Substitutions in a nanobody against a stress responsive A/B barrel domain protein

The target is a bacterial stress responsive A/B barrel domain protein: MVNHIVLLKVRANVRPEVVEGLFGELEALRDKIPGITSFTGGPYSGPEGINKGFTHGFIMRFSDAGARDVYMDHPEHEVVKVRLREVLEAGPESLVAFDFEG

The starting nanobody, numbered sequentially rather than by an antibody scheme, is: QVQLVESGGGLVQAGGSLRLSCAASGYTYSIGATGWYRQAPGKERELVAGISGDGSATYYADSVKGRFTISRDNAKNTVYLQMNSLKPEDTAVYYCAAFRKGSIFWDYWGQGTQVTVSS

Predicted complex (target, then binder):
């Protein structure tokens, strides 16, 4: 099992339902890309306020590293990335990805 | 690195058609998804359409669905935007942008081509 954790800095003027829709499209990739075993995501809700400016996050789990690698460049994922990019703050600091096995 | 050059813009009457091209040169095998943007005077730049690196998946903004078609010819390293049933509100500078494979950032941008739709 591979855990793919992504944290996002969504621009403040983006309506919540836009992000909910994009997360729904990421979840729907389970029907289009083999080896996605689970998806969960949502807005930051922690009480400590130590989110470092990241407003949303998701976890996508894969059966193995091969399935994760297929996902990374899959055409259906690429098109979702195009739309996801539109809601993020500018620059590379708006997204962090963290992968681990377990 | 990679250069993107747009062409095919011009003046057209409402209801007409134009085909934009985004030709890539340089280290082009590293290019993944490509998008078309437009920016009208006094407006924010908006994503119009997107296409995956292999061309099998597409996205369209609601304002252009049914009228615009994005496609690519990877043998020519070119992405196209066929624009039909043009309206005056489609008047803008049109830009192409591309991701590097594995990226989510628009790593490459073209200089833009003007589209003007007269009523």
């Amino acid at each position: 099992m591979v855990n793919h954790i992504v944290l996002l800095k969504v621009r403040a003027n983006v309506r919540p339902e836009v992000v909910e829709g994009l997360f729904g499209e990421l979840e729907a990739l389970r029907d289009k890309i083999p080896g996605i075993t689970s998806f969960t995501g949502g807005p930051y809700s922690g009480p400590e306020g130590i989110n470092k400016g990241f407003t949303h996050g998701f976890i996508m789990r894969f059966s193995d590293a091969g399935a994760r690698d297929v996902y990374m460049d899959h055409p259906e994922h690429e098109v979702v990335k195009v739309r996801l990019r539109e809601v993020l703050e500018a620059g590379p600091e708006s997204l962090v990805a963290f992968d681990f096995e377990g | 690195q990679v250069q993107l050059v747009e062409s095919g813009g011009g003046l057209v009457q409402a209801g007409g058609s134009l085909r934009l091209s985004c030709a890539a040169s340089g280290y082009t095998y590293s290019i993944g998804a490509t998008g078309w943007y437009r920016q009208a005077p006094g407006k924010e730049r908006e994503l119009v359409a997107g296409i995956s690196g292999d061309g099998s998946a597409t996205y369209y903004a609601d304002s252009v669905k049914g009228r615009f078609t994005i496609s690519r010819d990877n043998a020519k390293n070119t992405v196209y935007l066929q624009m039909n049933s043009l309206k005056p509100e489609d008047t803008a500078v049109y830009y192409c942008a591309a991701f590097r494979k594995g990226s989510i950032f628009w790593d490459y941008w073209g200089q833009g081509t003007q589209v003007t739709v007269s009523s």

All structures and outcomes here come from computational prediction, not from an assay.

In round 1, A57S+S103D leaves the predicted association with the target about where it starts. In CDR2, S57 keeps the alanine's packing against the target's P75, E76 and V79 and adds a hydrogen bond to E76. In CDR3, D103 loses the backbone hydrogen bond that serine makes to target K81. Polar contacts also come and go elsewhere, so gains and losses may cancel. The starting design remains the running best.

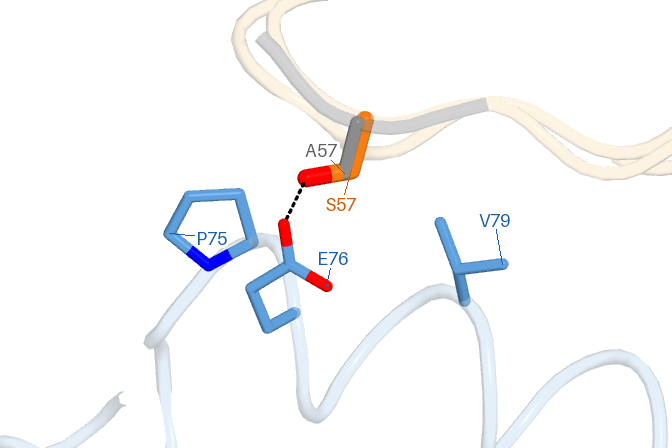
A57S beside target P75, E76 and V79, with the old side chain gray, the new one orange and target residues blue. The close-ups each come from a single predicted structure, whose polar contacts are dashed; the discussion ignores those that don't recur across predictions.

S52W+D54Y is worth a look, because it severely impairs predicted binding. Both original CDR2 residues rest against P75 on a target helix, and the variant cannot be placed reliably. Two aromatic rings may be too much for that space, and neither is kept.

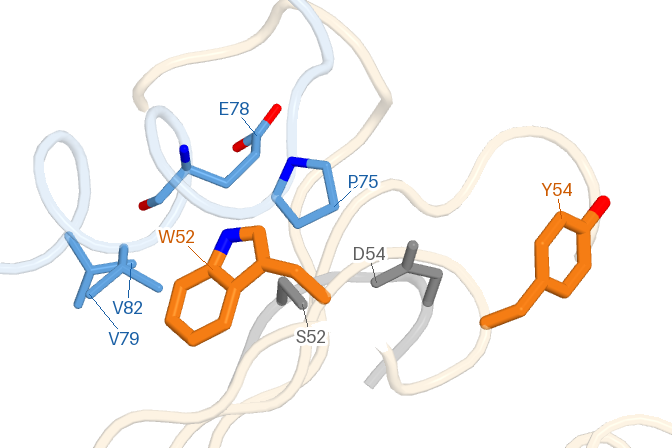
S52W+D54Y with target P75, E78, V79 and V82.

Predicted affinity for the A33Q variant goes down sharply. A33, in CDR1, lies against the target's E78 and hydrogen bonds to it through the backbone. With glutamine there is no dependable model of the complex. Such a close backbone approach probably leaves little room for a long side chain, and alanine stays.

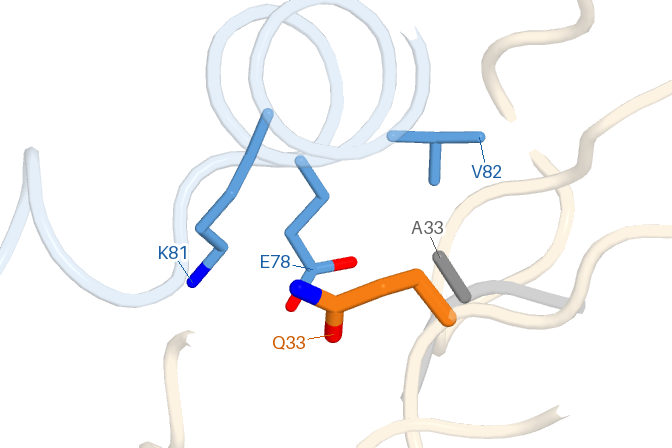
A33Q with target E78, K81 and V82.

Relative to the running best, S52R+I104A probably binds far worse. It puts a long, charged side chain where serine meets target P75, and trims the CDR3 isoleucine that nestles among target K81, L84 and L95. Either crowding or lost hydrophobic contact could be responsible, but the variant's placement is too uncertain to say. The pair is dropped.

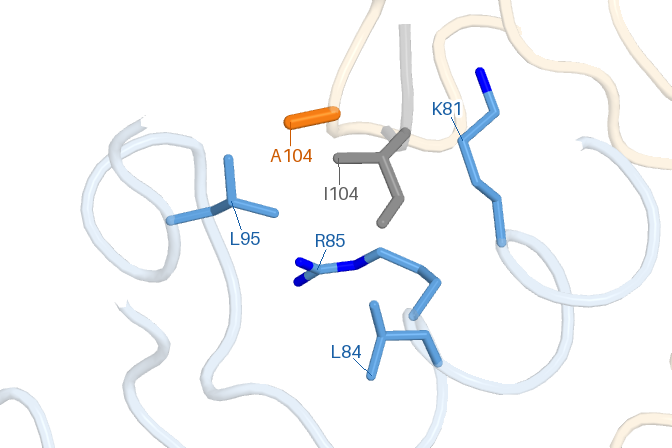
I104A, with the variant laid onto the earlier design's pose, beside target K81, L84, R85 and L95.

In round 5, F105Q+D107E yields what is predicted to be a tighter binder. F105 in CDR3 lies across the target's R85, G91 and P92. Glutamine keeps the P92 contact and hydrogen bonds to R85, as the backbone of the binder's I104 now does too. Position 107 has no lasting target contact as either acid. An amide is a natural partner for arginine, although this round cannot separate the two substitutions. Both enter the running best.

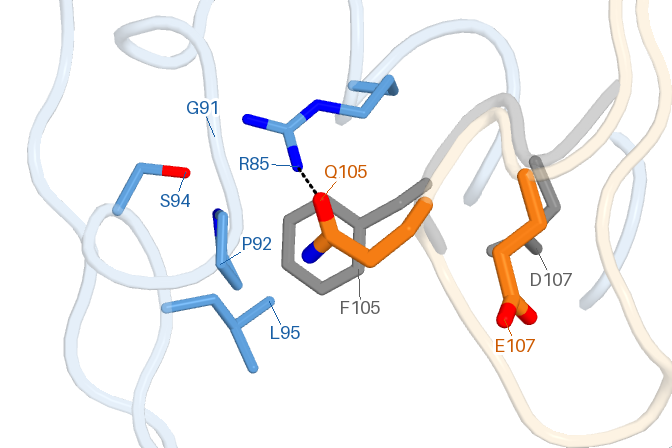
F105Q+D107E with target R85, G91, P92, S94 and L95.

With G32L+D54E, modelled affinity is greatly decreased relative to the running best. G32 in CDR1 only brushes target E78, and leucine finds no stable contact, while E54 barely reaches the target proline, P75, that aspartate leans on. The binder's A33 and Y37 also lose hydrogen bonds to target E78 and E86, and new framework contacts appear. The larger residues may be shifting the whole nanobody, and both are discarded.

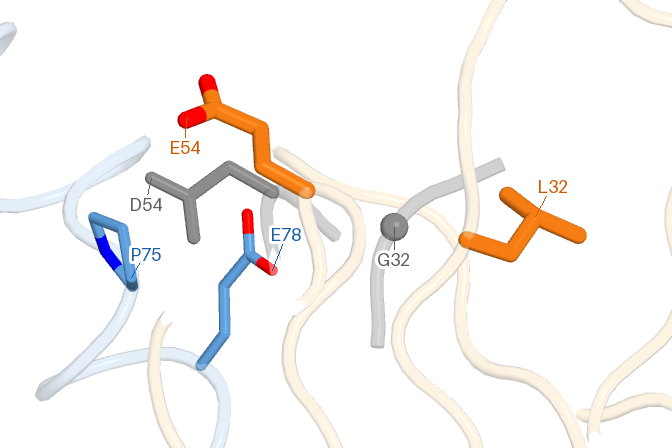
G32L+D54E with target P75 and E78.

Relative to the running best, S52A+K101Y weakens the predicted association. S52 now touches both P75 and E78 of the target, whereas alanine reaches only P75, and the bond from the binder's A33 backbone to E78 goes too. Position 101 in CDR3 has no steady partner before or after. The serine hydroxyl may help seat this region, though an indirect effect of the tyrosine is possible. Neither is carried forward.

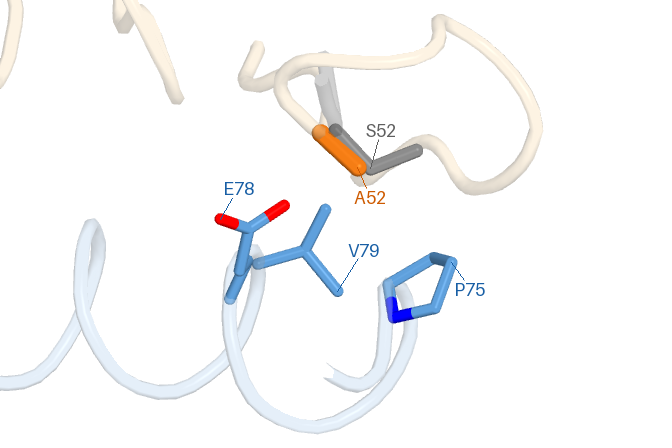
S52A with target P75, E78 and V79.

S52I+D54N deserves a look, because it badly impairs computed binding. The two CDR2 residues against target P75 are again replaced, and again no convincing complex emerges. Isoleucine adds branched bulk, while asparagine keeps the size of aspartate but removes its charge. Either could matter, and the running best is unchanged.

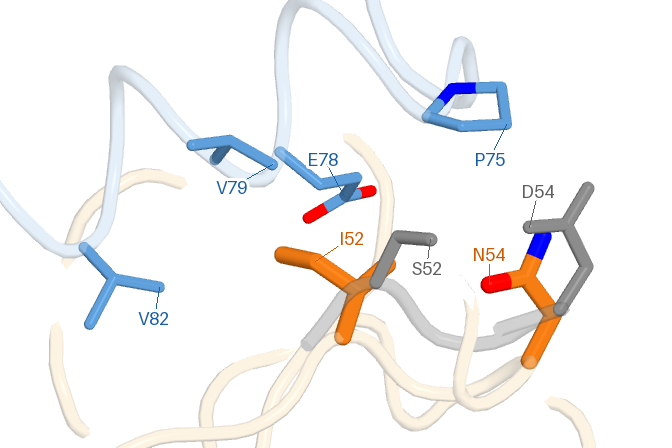
S52I+D54N with target P75, E78, V79 and V82.

Predicted affinity for the S52V+T58S variant falls steeply. In the running best, S52 sits against target P75 and E78, while T58, also in CDR2, merely grazes target V79. The variant has no trustworthy pose and is set aside. Tryptophan, arginine, isoleucine and valine at 52 have now all accompanied this result, which suggests a tight size limit, although each comes with a second substitution.

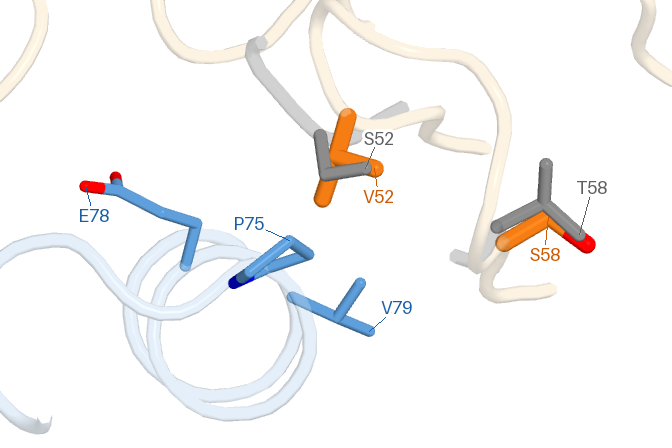
S52V+T58S with target P75, E78 and V79.

In round 10, S56T probably binds about the same as the running best. Serine and threonine both just skim target P75, so the extra methyl group seems to have little to do at this edge of CDR2. Serine is retained.

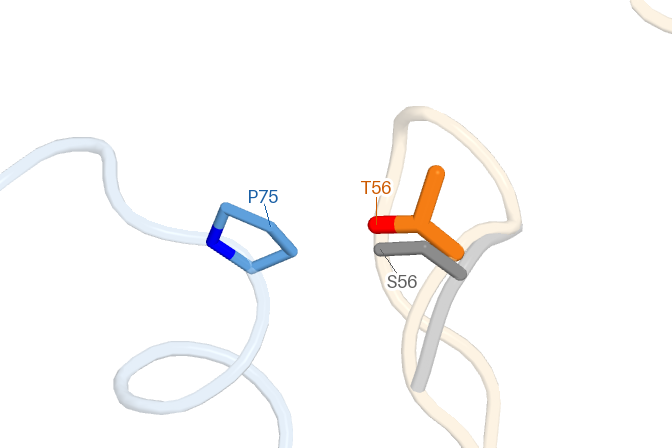
S56T with target P75.

D54M+F99S yields a much looser binder in the prediction. Methionine gives up the aspartate's contact with target P75. In CDR3, the F99 ring covers the target's K81, V82 and R85, and serine replaces that packing with a hydrogen bond to R85, while the binder's Q105 loses its own bond to that arginine. A hydroxyl is plausibly poor compensation for a well-packed ring, but position 54 may contribute as much. Both are dropped.

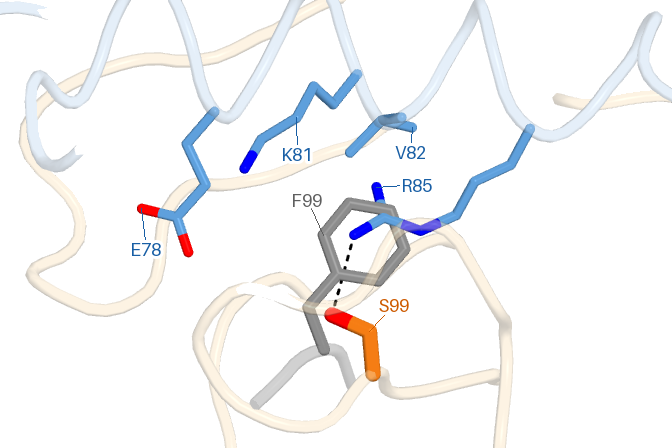
F99S with target E78, K81, V82 and R85.

With G53S, computed affinity is increased relative to the running best. This CDR2 glycine already hydrogen bonds to target E78 through its backbone. Serine keeps that bond and adds one from its side chain, although the binder's A33 lets go of its backbone bond to E78. A backbone amide and a neighbouring hydroxyl are a classic way to hold a carboxylate, which likely explains the gain. G53S joins the running best.

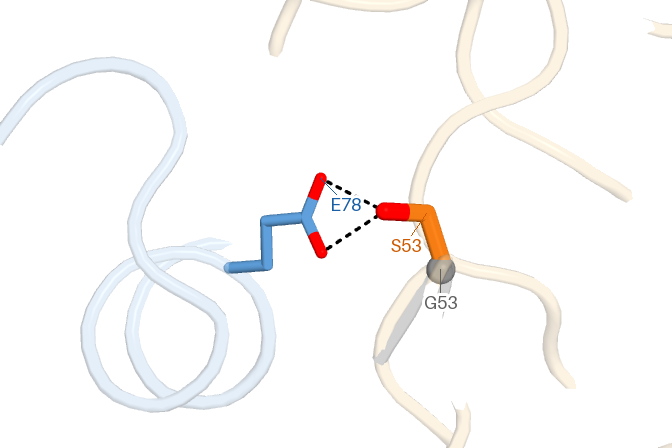
G53S with target E78.

Relative to the running best, K101R+W106I strengthens the predicted association. In CDR3, W106 lies against target V82 and R85, isoleucine keeps only R85, and position 101 still has no steady contact. The framework's L47 picks up target R83, but the binder's Y37 loses its hydrogen bond to target E86, and its F99 and S103 loosen their hold on target K81. These contacts do not explain the improvement or assign it to either substitution. Both are carried forward.

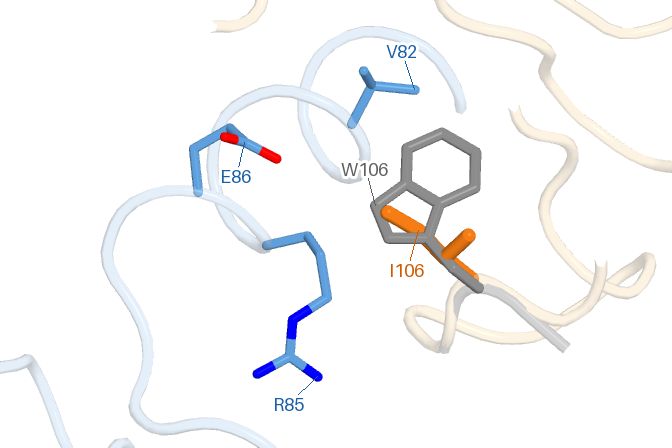
W106I with target V82, R85 and E86.

S103N merits a look, because it impairs modelled binding. By now S103 in CDR3 only glances off target K81, and asparagine makes no lasting contact. The cost seems to fall next door, where the binder's I104 comes away from target L84 and L95, perhaps because the loop shifts. Serine stays.

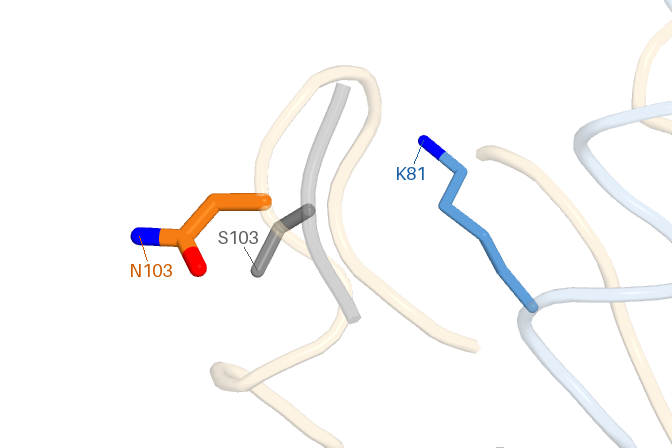
S103N with target K81.

Predicted affinity for the I104L+Q105N variant goes down. I104 fits among the target's K81, L84, R85 and L95, whereas leucine, branched differently, meets target M72 and L95. N105 still touches target P92 but, being a methylene shorter than glutamine, apparently cannot make the hydrogen bond to R85. Either loss could account for the result, and the pair is not kept.

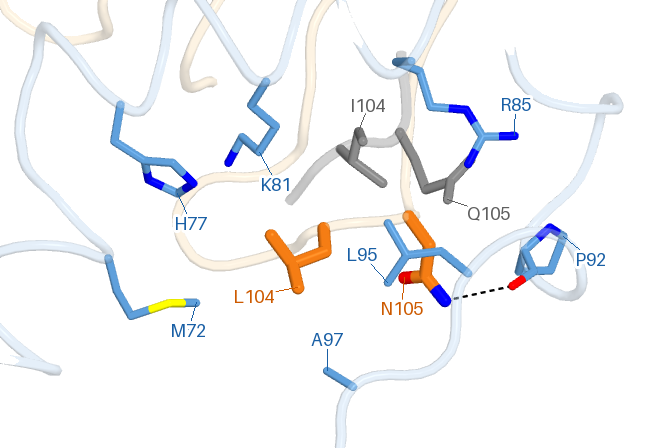
I104L+Q105N with target residues including M72, K81, R85, P92 and L95.

In round 16, A57G probably binds far worse than the running best. The CDR2 alanine tucks against target P75, E76 and V79, and glycine retains only a faint contact with V79. Losing the methyl group presumably leaves a gap, and may also make the loop more flexible. Serine preserves this packing in round 1, which fits a need for a small side chain. Alanine remains.

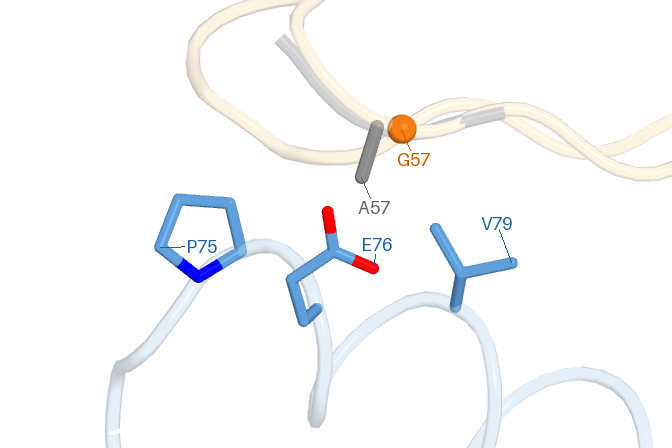
A57G with target P75, E76 and V79.

Q105W, applied to this nanobody, is expected to yield a looser binder. Tryptophan spreads over the target's R85, L88, G91, P92 and L95 but forfeits glutamine's hydrogen bond to R85. That arginine gains bonds from the binder's E107 and I104 backbone, yet A57, F99 and I104 lose packing against target V79, R85 and L84, respectively. The large ring seems to win its contacts at the expense of others, and glutamine stays.

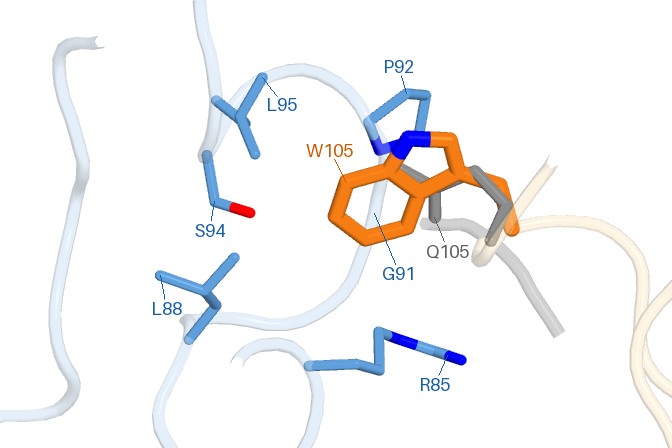
Q105W with target R85, L88, G91, P92, S94 and L95.

With S53G, predicted affinity is decreased relative to the running best. Returning to glycine preserves the backbone hydrogen bond to target E78 and removes the side-chain one. This mirrors round 12 and supports the inference that the hydroxyl itself is useful, so S53 is kept.

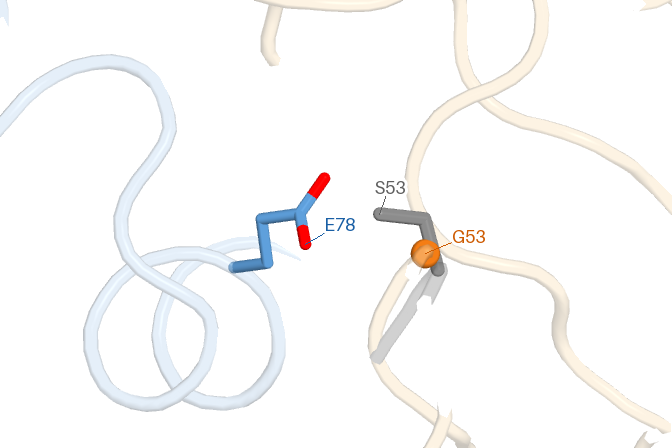
S53G with target E78.

The best design overall comes from round 13 and carries G53S+K101R+F105Q+W106I+D107E. It is predicted to bind far better than the starting nanobody, with a confidently modelled interface. Its sequence is: QVQLVESGGGLVQAGGSLRLSCAASGYTYSIGATGWYRQAPGKERELVAGISSDGSATYYADSVKGRFTISRDNAKNTVYLQMNSLKPEDTAVYYCAAFRRGSIQIEYWGQGTQVTVSS

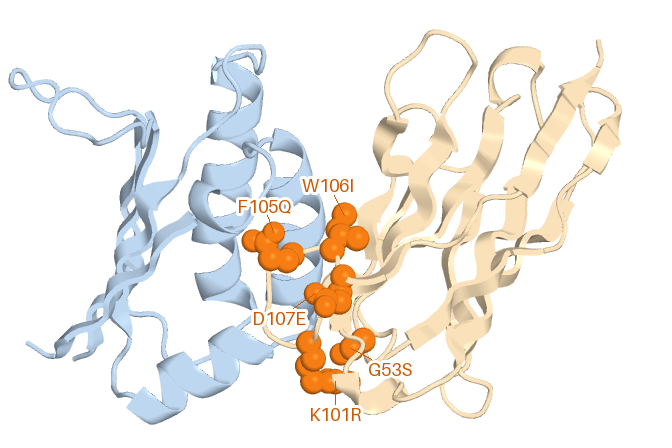
The whole final complex, with the target pale blue, the binder pale orange and side chains that differ from the start as orange spheres.

The predictions favor a binder that follows the target's helical surface from P75 to E86, with small residues at the P75 end. There the binder's S52 and D54 rest on the proline, S53 holds target E78 through backbone and hydroxyl, and A57 sits against target P75, E76 and V79. Further along, they favor nonpolar packing, with the binder's F99 on target V82 and R85, and its I104 among target K81, L84, R85 and L95. At binder position 105 they prefer glutamine, which can hydrogen bond to target R85, and isoleucine suffices at 106. The binder's Y37, L47 and Y59 complete the interface over target V82, R83 and E86, but are never varied.

The predictions disfavor glutamine at binder position 33, glycine at 53 or 57, asparagine at 103 and tryptophan at 105. Less certainly, because the evidence comes from paired substitutions, they also disfavor enlarging G32 or S52 and replacing D54, F99 or I104. On this surface they reward a close fit and well-placed hydrogen bonds to the target's E78 and R85 more than added bulk.